# Minibinder variants against a PIN domain-containing protein

The target is a PIN domain-containing protein from Pseudomonadota.

Target sequence: MGLLLDTATLIWWIYDARRLPVGAIQAIKDDQRVFVSSVTAMELATKLRIGKLPQVHALVAGFAKHCAIDGFEILPLLHEHVLRGGSVPGEPRDPFDRMLAGQAIVENLSIVSPDVAFDALGARRLW

Starting binder sequence: DREVIDLIEELGRRLRDPDNLDVLANIARQVADIVENPGDYTARQIREKAANMRDVQLQLRAEL

Modelled complex:
Amino acid sequence: MGLLLDTATLIWWIYDARRLPVGAIQAIKDDQRVFVSSVTAMELATKLRIGKLPQVHALVAGFAKHCAIDGFEILPLLHEHVLRGGSVPGEPRDPFDRMLAGQAIVENLSIVSPDVAFDALGARRLW
Amino acid sequence: DREVIDLIEELGRRLRDPDNLDVLANIARQVADIVENPGDYTARQIREKAANMRDVQLQLRAEL
């Protein structure tokens, strides 16, 4: 049993943890495995490149270092993850959300995210 | 010696690189959290965090 952080949760954990609810902070601090997806790395790099999140330049440049400092393991993206995420029926269309949801389902992780779309995708969500 | 001066200047630039400073700031944030909230982590977690921070610090030095 472990956690998967979505992209917003990772950003807030590193730069402004006051934006996280107490329950999310407590879960991340518990003695369990906390993962950050390779999907999050791509999302951050993409948003930086297109000018949507210039403030994450340092997080992108030092992604592995930042994850290591916080004790977060980088979760590789496997074909099983993407097939599961792409196959879930329902309304949420965001491919990043679907890939993360697929990873959480296949790896039996709880996703730490404010986004209720993960509930609709069938992932266990903490917030 | 020009070669030595060039090395010192490169080290200064690498240490003042905003991306490297952000990594060092995250280390400082983690240390502060442990000091201010000693009950939030087990001894095992603290040892693991310290080892991870040391590895990152060594990695930054190796890249200079």

None of these binders has been made or assayed, and all structures and binding effects are predictions.

1. V23S/T42N is applied to the starting binder, the initial working design. V23, in helix 2, rests against target K65 and H66, while loop residue T42 only grazes target D31. The pair is predicted to be strongly deleterious and is dropped. No reliable bound structure emerges. A polar serine may suit the packed position 23 poorly, but its effect cannot be separated from that of T42N.

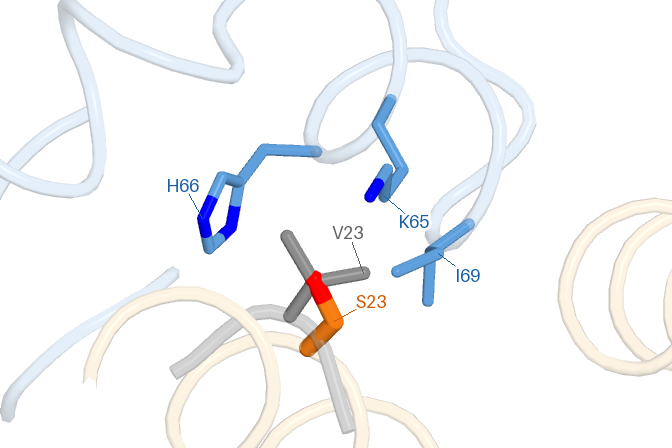
V23S beside target K65, H66 and I69, with the old side chain in gray, the new one in orange and target residues in blue. Dashes in these pictures mark polar contacts in a single prediction; the text goes by what most predictions agree on, which may be fewer bonds.

2. R29G removes a helix 2 arginine that hydrogen-bonds to the backbone of target I14 and forms a salt bridge with target D70. The predicted effect is severely deleterious, and R29 stays. The variant cannot be placed on the target with confidence. Glycine offers neither side-chain interaction, and its flexibility probably weakens the helix too.

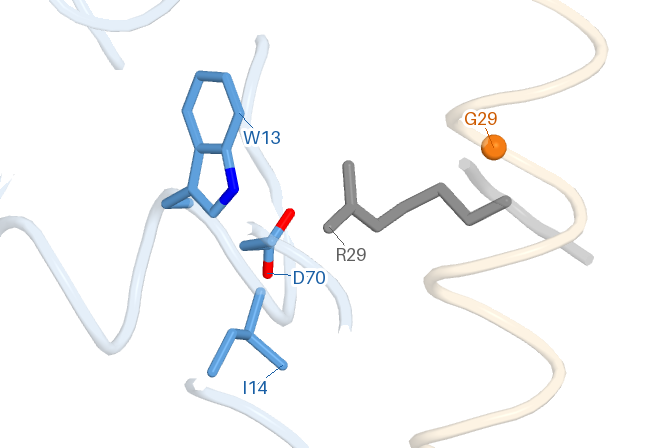
R29G with target W13, I14 and D70.

3. M53L changes a helix 3 methionine that only brushes target I69. It is predicted to be deleterious and is not kept. L53 packs against I69, and binder D19 and V56 gain contacts. However, hydrogen bonds disappear from binder N26 to target D70, and from binder R29 and N52 to the target backbone. The branched leucine may nudge the helices out of their best hydrogen-bonding geometry.

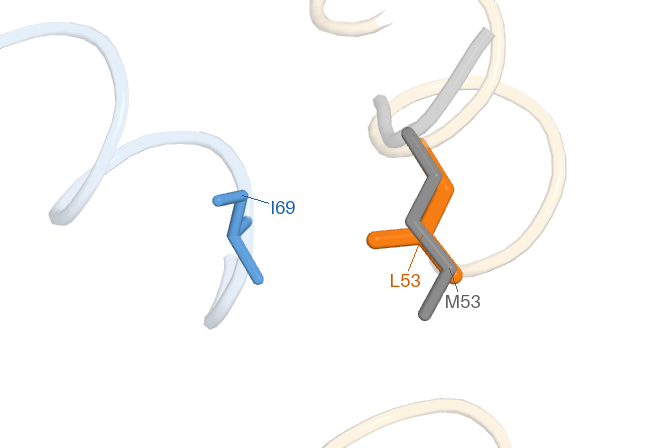
M53L next to target I69.

4. D40W replaces a loop aspartate that lies against target K29 and pairs with its charge. This mutation is predicted to be highly deleterious, so D40 remains. There is no trustworthy model of the complex. Tryptophan cannot form the salt bridge, and its large ring may be hard to accommodate beside the lysine.

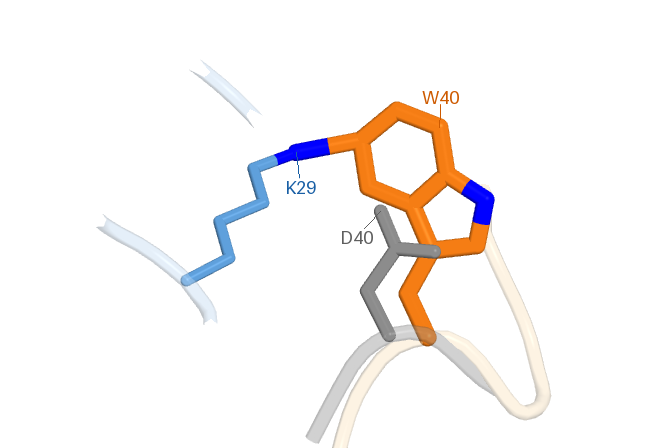
D40W next to target K29.

5. D22V alters a helix 2 aspartate that hydrogen-bonds to target Y15 and H66 and packs against target Y15 and A58. Valine is predicted to be deleterious here and is set aside. Its binding mode is uncertain, but a side chain with no hydrogen-bond acceptor would likely leave the tyrosine and histidine without their partner.

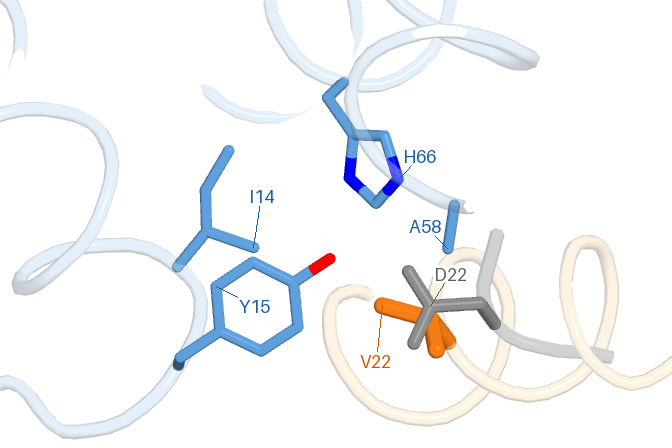
D22V among target I14, Y15, A58 and H66.

6. Q30I/N52F makes two amide positions hydrophobic. Q30, in helix 2, touches target I69 and hydrogen-bonds to target D70; N52, in helix 3, sits against target A68 and bonds to its backbone. The variant is predicted to be strongly deleterious and is discarded. Without a dependable structure the cause is open: plausibly the phenylalanine crowds the target, or the new residues cover polar groups they cannot satisfy.

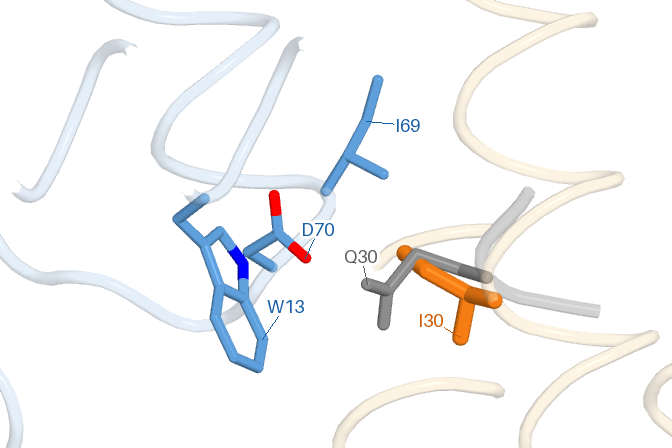
Q30I with target W13, I69 and D70.

7. D19E/D22N makes conservative changes in helix 2. D19 hydrogen-bonds to target H57 and lies against target A58 and A61, while D22 bonds to target Y15 and H66. A large deleterious effect is predicted, and both aspartates stay. No convincing bound arrangement is found. This patch may be sensitive to reach and charge, since glutamate is longer than aspartate and asparagine is uncharged.

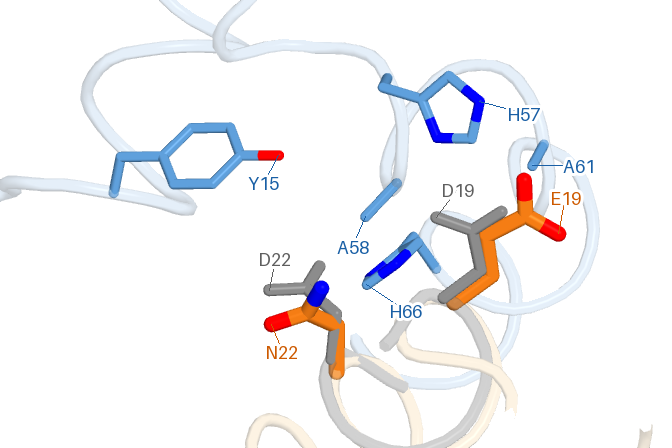
D19E/D22N with target Y15, H57, A58, A61 and H66.

8. Q45M/L60H changes opposite ends of helix 3. Q45 hydrogen-bonds to the backbone of target K29 and D30 and touches target D31; L60 leans on target K65. Together the mutations are predicted to be severely deleterious, and neither is adopted. The binder's placement becomes uncertain. Methionine lacks the amide's hydrogen bonding, and histidine may cover the lysine's hydrocarbon stem less well than leucine.

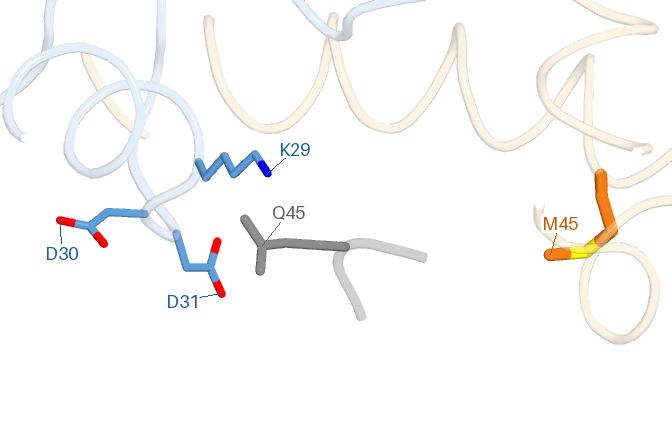
Q45M, overlaid on the working design's pose, with target K29, D30 and D31.

9. T42K/Q45K puts lysines at loop position 42, in marginal contact with target D31, and at position 45, which bonds to the adjacent target backbone. The result is predicted to be strongly deleterious, leaving the working design unchanged. No reliable complex is obtained. Although target D30 and D31 are acidic, positive charge may be a poor substitute for the glutamine's fit to the backbone.

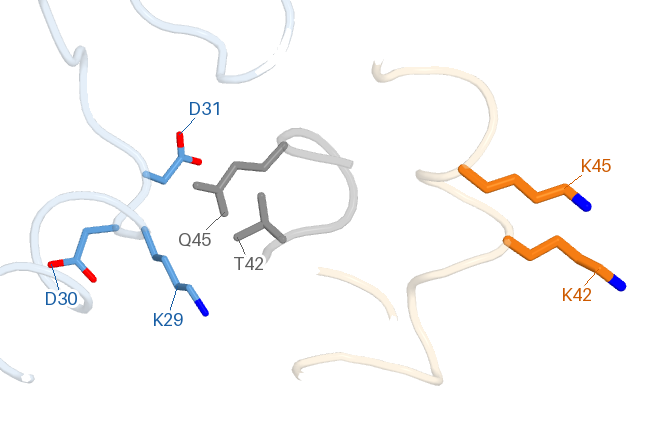
T42K/Q45K, overlaid on the working design's pose, with target K29, D30 and D31.

10. N26H replaces a helix 2 asparagine that hydrogen-bonds to target H66 and D70 and packs against target H66 and I69. It is predicted to be strongly beneficial and enters the working design. H26 preserves those interactions and also reaches target I14, although binder N52 stops packing against target A68. The imidazole ring probably fills the site better while still supplying the polar partners.

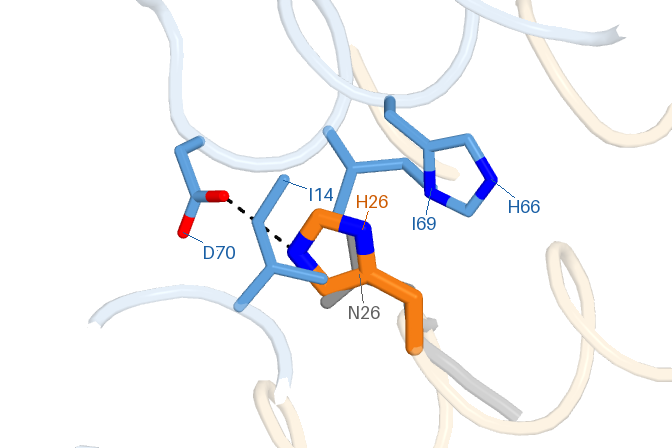
N26H among target I14, H66, I69 and D70.

11. Q30S/D55A shortens Q30, which contacts target I69 and bonds to target D70, and helix 3 residue D55, which has no persistent target contact. The combination is predicted to be beneficial, and both mutations are carried forward. S30 only skims I69 and D70, A55 stays off the interface, and binder Q45 and N52 lose their bonds to the backbone of target D30 and A68, respectively. These contacts do not explain the gain; alanine's preference for helices may contribute.

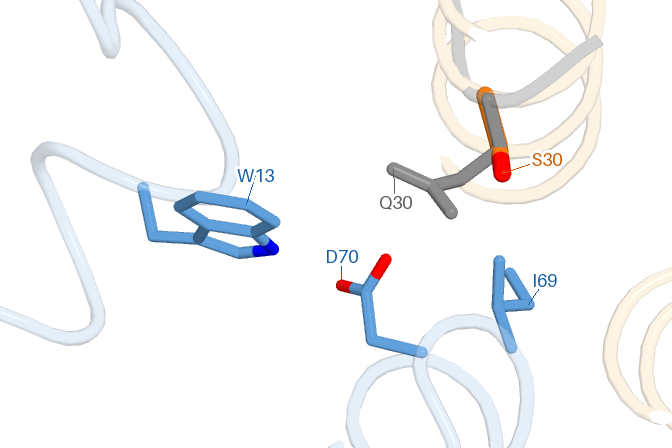
Q30S with target W13, I69 and D70.

12. L15I/V35Q changes a loop leucine and a helix 2 valine, neither in lasting contact with the target. Predicted to be highly beneficial, this variant becomes the working design. The new residues do not engage the target either, and binder Q59 loses a contact with target K65. An indirect effect on the binder's shape or stability is possible, but neither mutation can be credited alone.

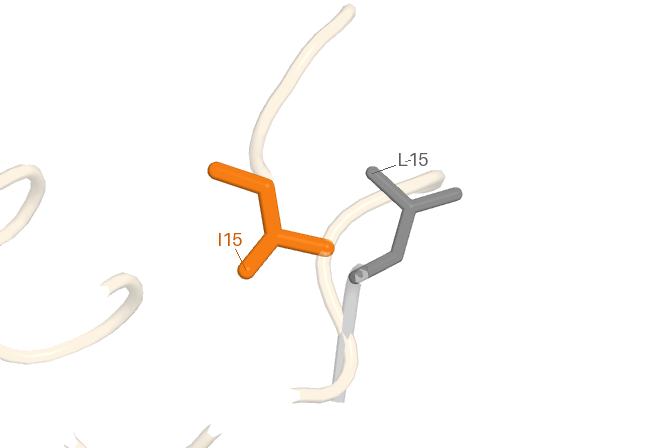
L15I, with no target residue near enough to show.

13. D22E/I27L lengthens the aspartate bonded to target Y15 and H66 and reshapes a helix 2 residue resting on target I69. It is predicted to be deleterious and is not retained. L27 still meets I69, and binder Q45 regains its bond to the backbone of target D30, but E22 keeps only its packing against target A58. The extra methylene probably carries the carboxylate past its hydrogen-bond partners.

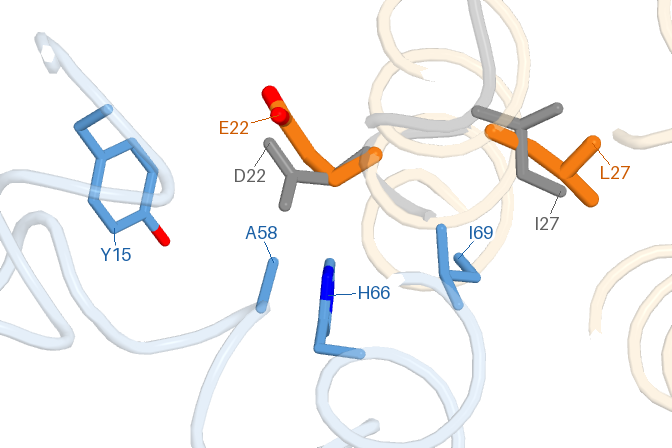
D22E/I27L with target Y15, A58, H66 and I69.

14. D22E/H26Y combines the same lengthening with replacement of the histidine that touches target I14 and I69 and bonds to target H66 and D70. The predicted effect is deleterious, so D22 and H26 remain. Y26 retains the packing and bonds to target W13 and D70, but no longer to H66. E22 again loses its hydrogen bonds, and binder V23 loses contact with target H66. Weaker engagement of that histidine is a likely cause.

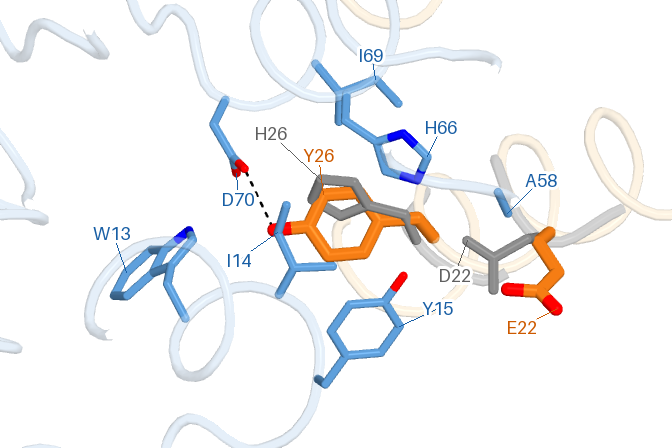
D22E/H26Y with target W13, I14, Y15, A58, H66, I69 and D70.

15. Q45M/V56L alters helix 3, where Q45 bonds to the backbone of target K29 and V56 sits against target K65 and I69. This pair is predicted to be deleterious and is dropped. M45 still touches target D31 but lacks the hydrogen bond. L56 keeps the valine's partners, while target K65 loses contact with binder L60 and bonds to binder N20. Either the missing backbone bond or the added bulk at position 56 could be responsible.

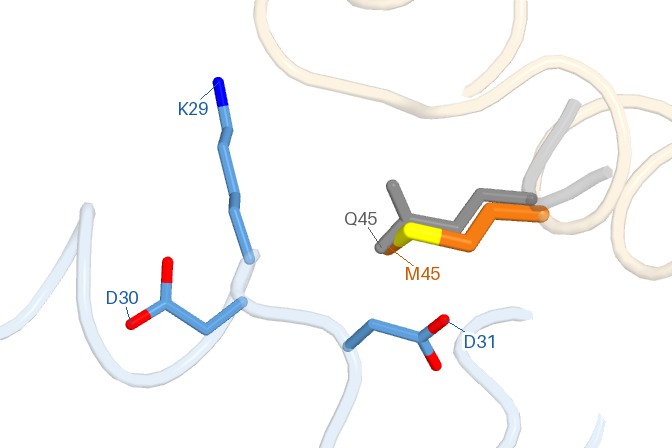
Q45M beside target K29, D30 and D31.

16. D19M/Q45Y replaces the residues that hydrogen-bond to target H57 and the backbone of target K29, respectively. The variant is predicted to be deleterious and is not adopted. M19 and Y45 touch those partners without bonding to them. Binder K49 and V56 gain packing, but target K29 loses its salt bridge with binder D33 and its packing with binder D40. The added packing apparently does not repay the lost polar interactions.

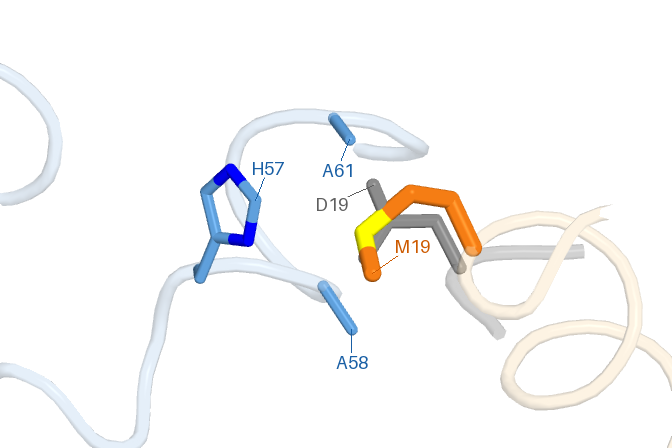
D19M with target H57, A58 and A61.

17. Y41L/E63H changes a loop tyrosine lying against target K29 and a helix 3 glutamate salt-bridged to target K65. The pair is predicted to be neutral, and the working design stands. L41 maintains the K29 contact, whereas H63 has no consistent partner. This suggests that the aromatic ring and the peripheral salt bridge are dispensable, unless opposing effects cancel.

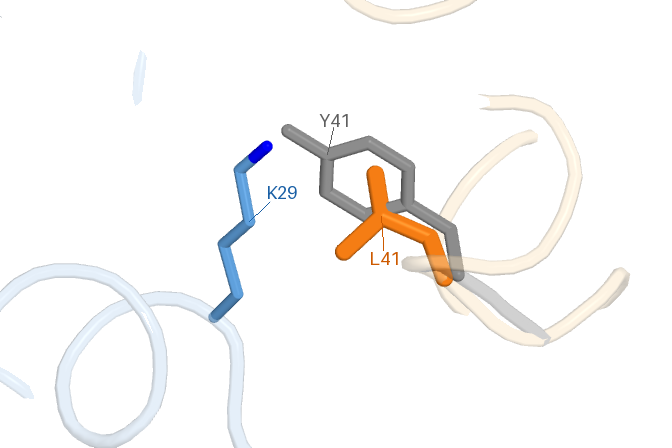
Y41L next to target K29.

18. K49H replaces a helix 3 lysine that just reaches target D70. Its predicted effect is neutral, so K49 stays. H49 makes fuller contact with D70 but forms no hydrogen bond or salt bridge, and packing alone against this acidic residue probably adds little.

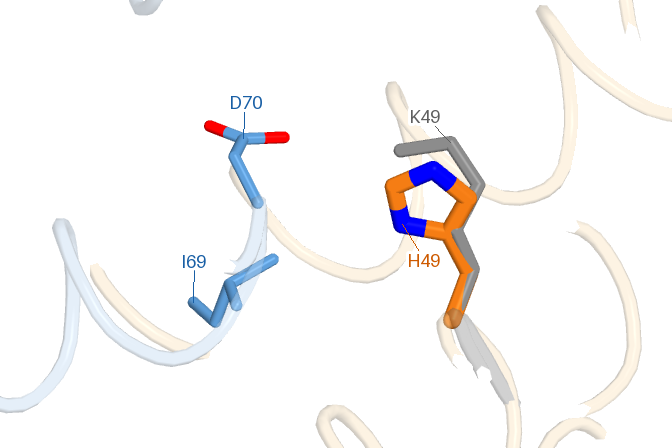
K49H with target I69 and D70.

19. V23A trims the helix 2 valine that rests on target K65 and H66. It is predicted to be neutral and is not carried forward. A23 only grazes target H66 and I69, while binder V56 gains contact with target A68. Valine's bulk seems unnecessary here, so the V23S/T42N result may instead reflect serine's polarity, the loop mutation or a less tolerant starting binder.

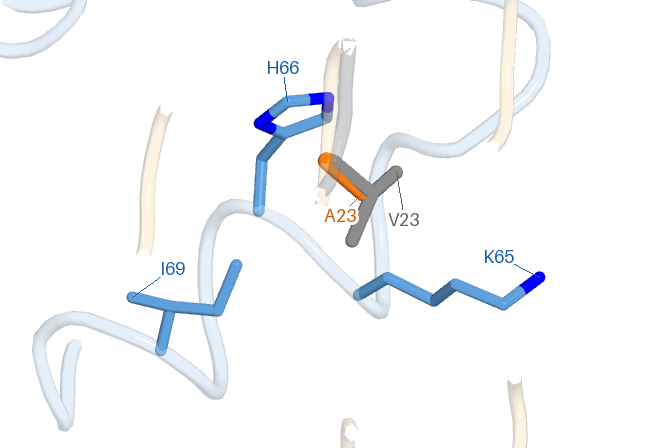
V23A with target K65, H66 and I69.

The best design overall is variant 12, which carries L15I/N26H/Q30S/V35Q/D55A. Relative to the starting binder, this set is predicted to be strongly beneficial, and the interface is modelled with confidence.

Final binder sequence: DREVIDLIEELGRRIRDPDNLDVLAHIARSVADIQENPGDYTARQIREKAANMRAVQLQLRAEL

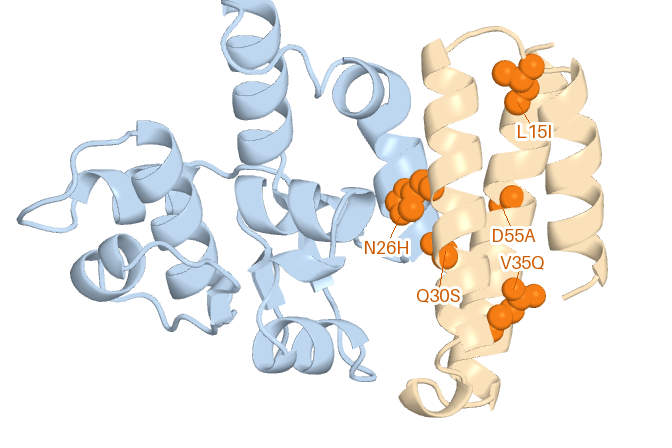
The final complex, with the target in pale blue, the binder in pale orange and side chains that differ from the start as orange spheres.

Against this target, the predictions favor a binder whose helix 2 presents closely fitted polar side chains. Histidine at 26 is the clearest preference, combining ring packing against target I14 and I69 with hydrogen bonds to target H66 and D70. A short aspartate at 22 suits target Y15 and H66, and arginine at 29 reaches the backbone of target I14. Aspartate at 19, facing target H57, also appears preferred, though it is varied only in pairs.

Around target K29, the favored design has aspartates at 33 and 40, a packing side chain at 41 and a backbone-bonding glutamine at 45. Aliphatic residues at 27, 56 and 60 cover target I69 and the stem of target K65. Binder positions 23, 41, 49 and 63 tolerate some change, and the pairs Q30S/D55A and L15I/V35Q are worth keeping although they add no contacts. The predictions argue against glycine at 29, tryptophan at 40, leucine at 53 and a longer or uncharged residue at 22. More broadly, they disfavor trading the hydrogen bonds at 19, 22, 26 and 45 for extra packing.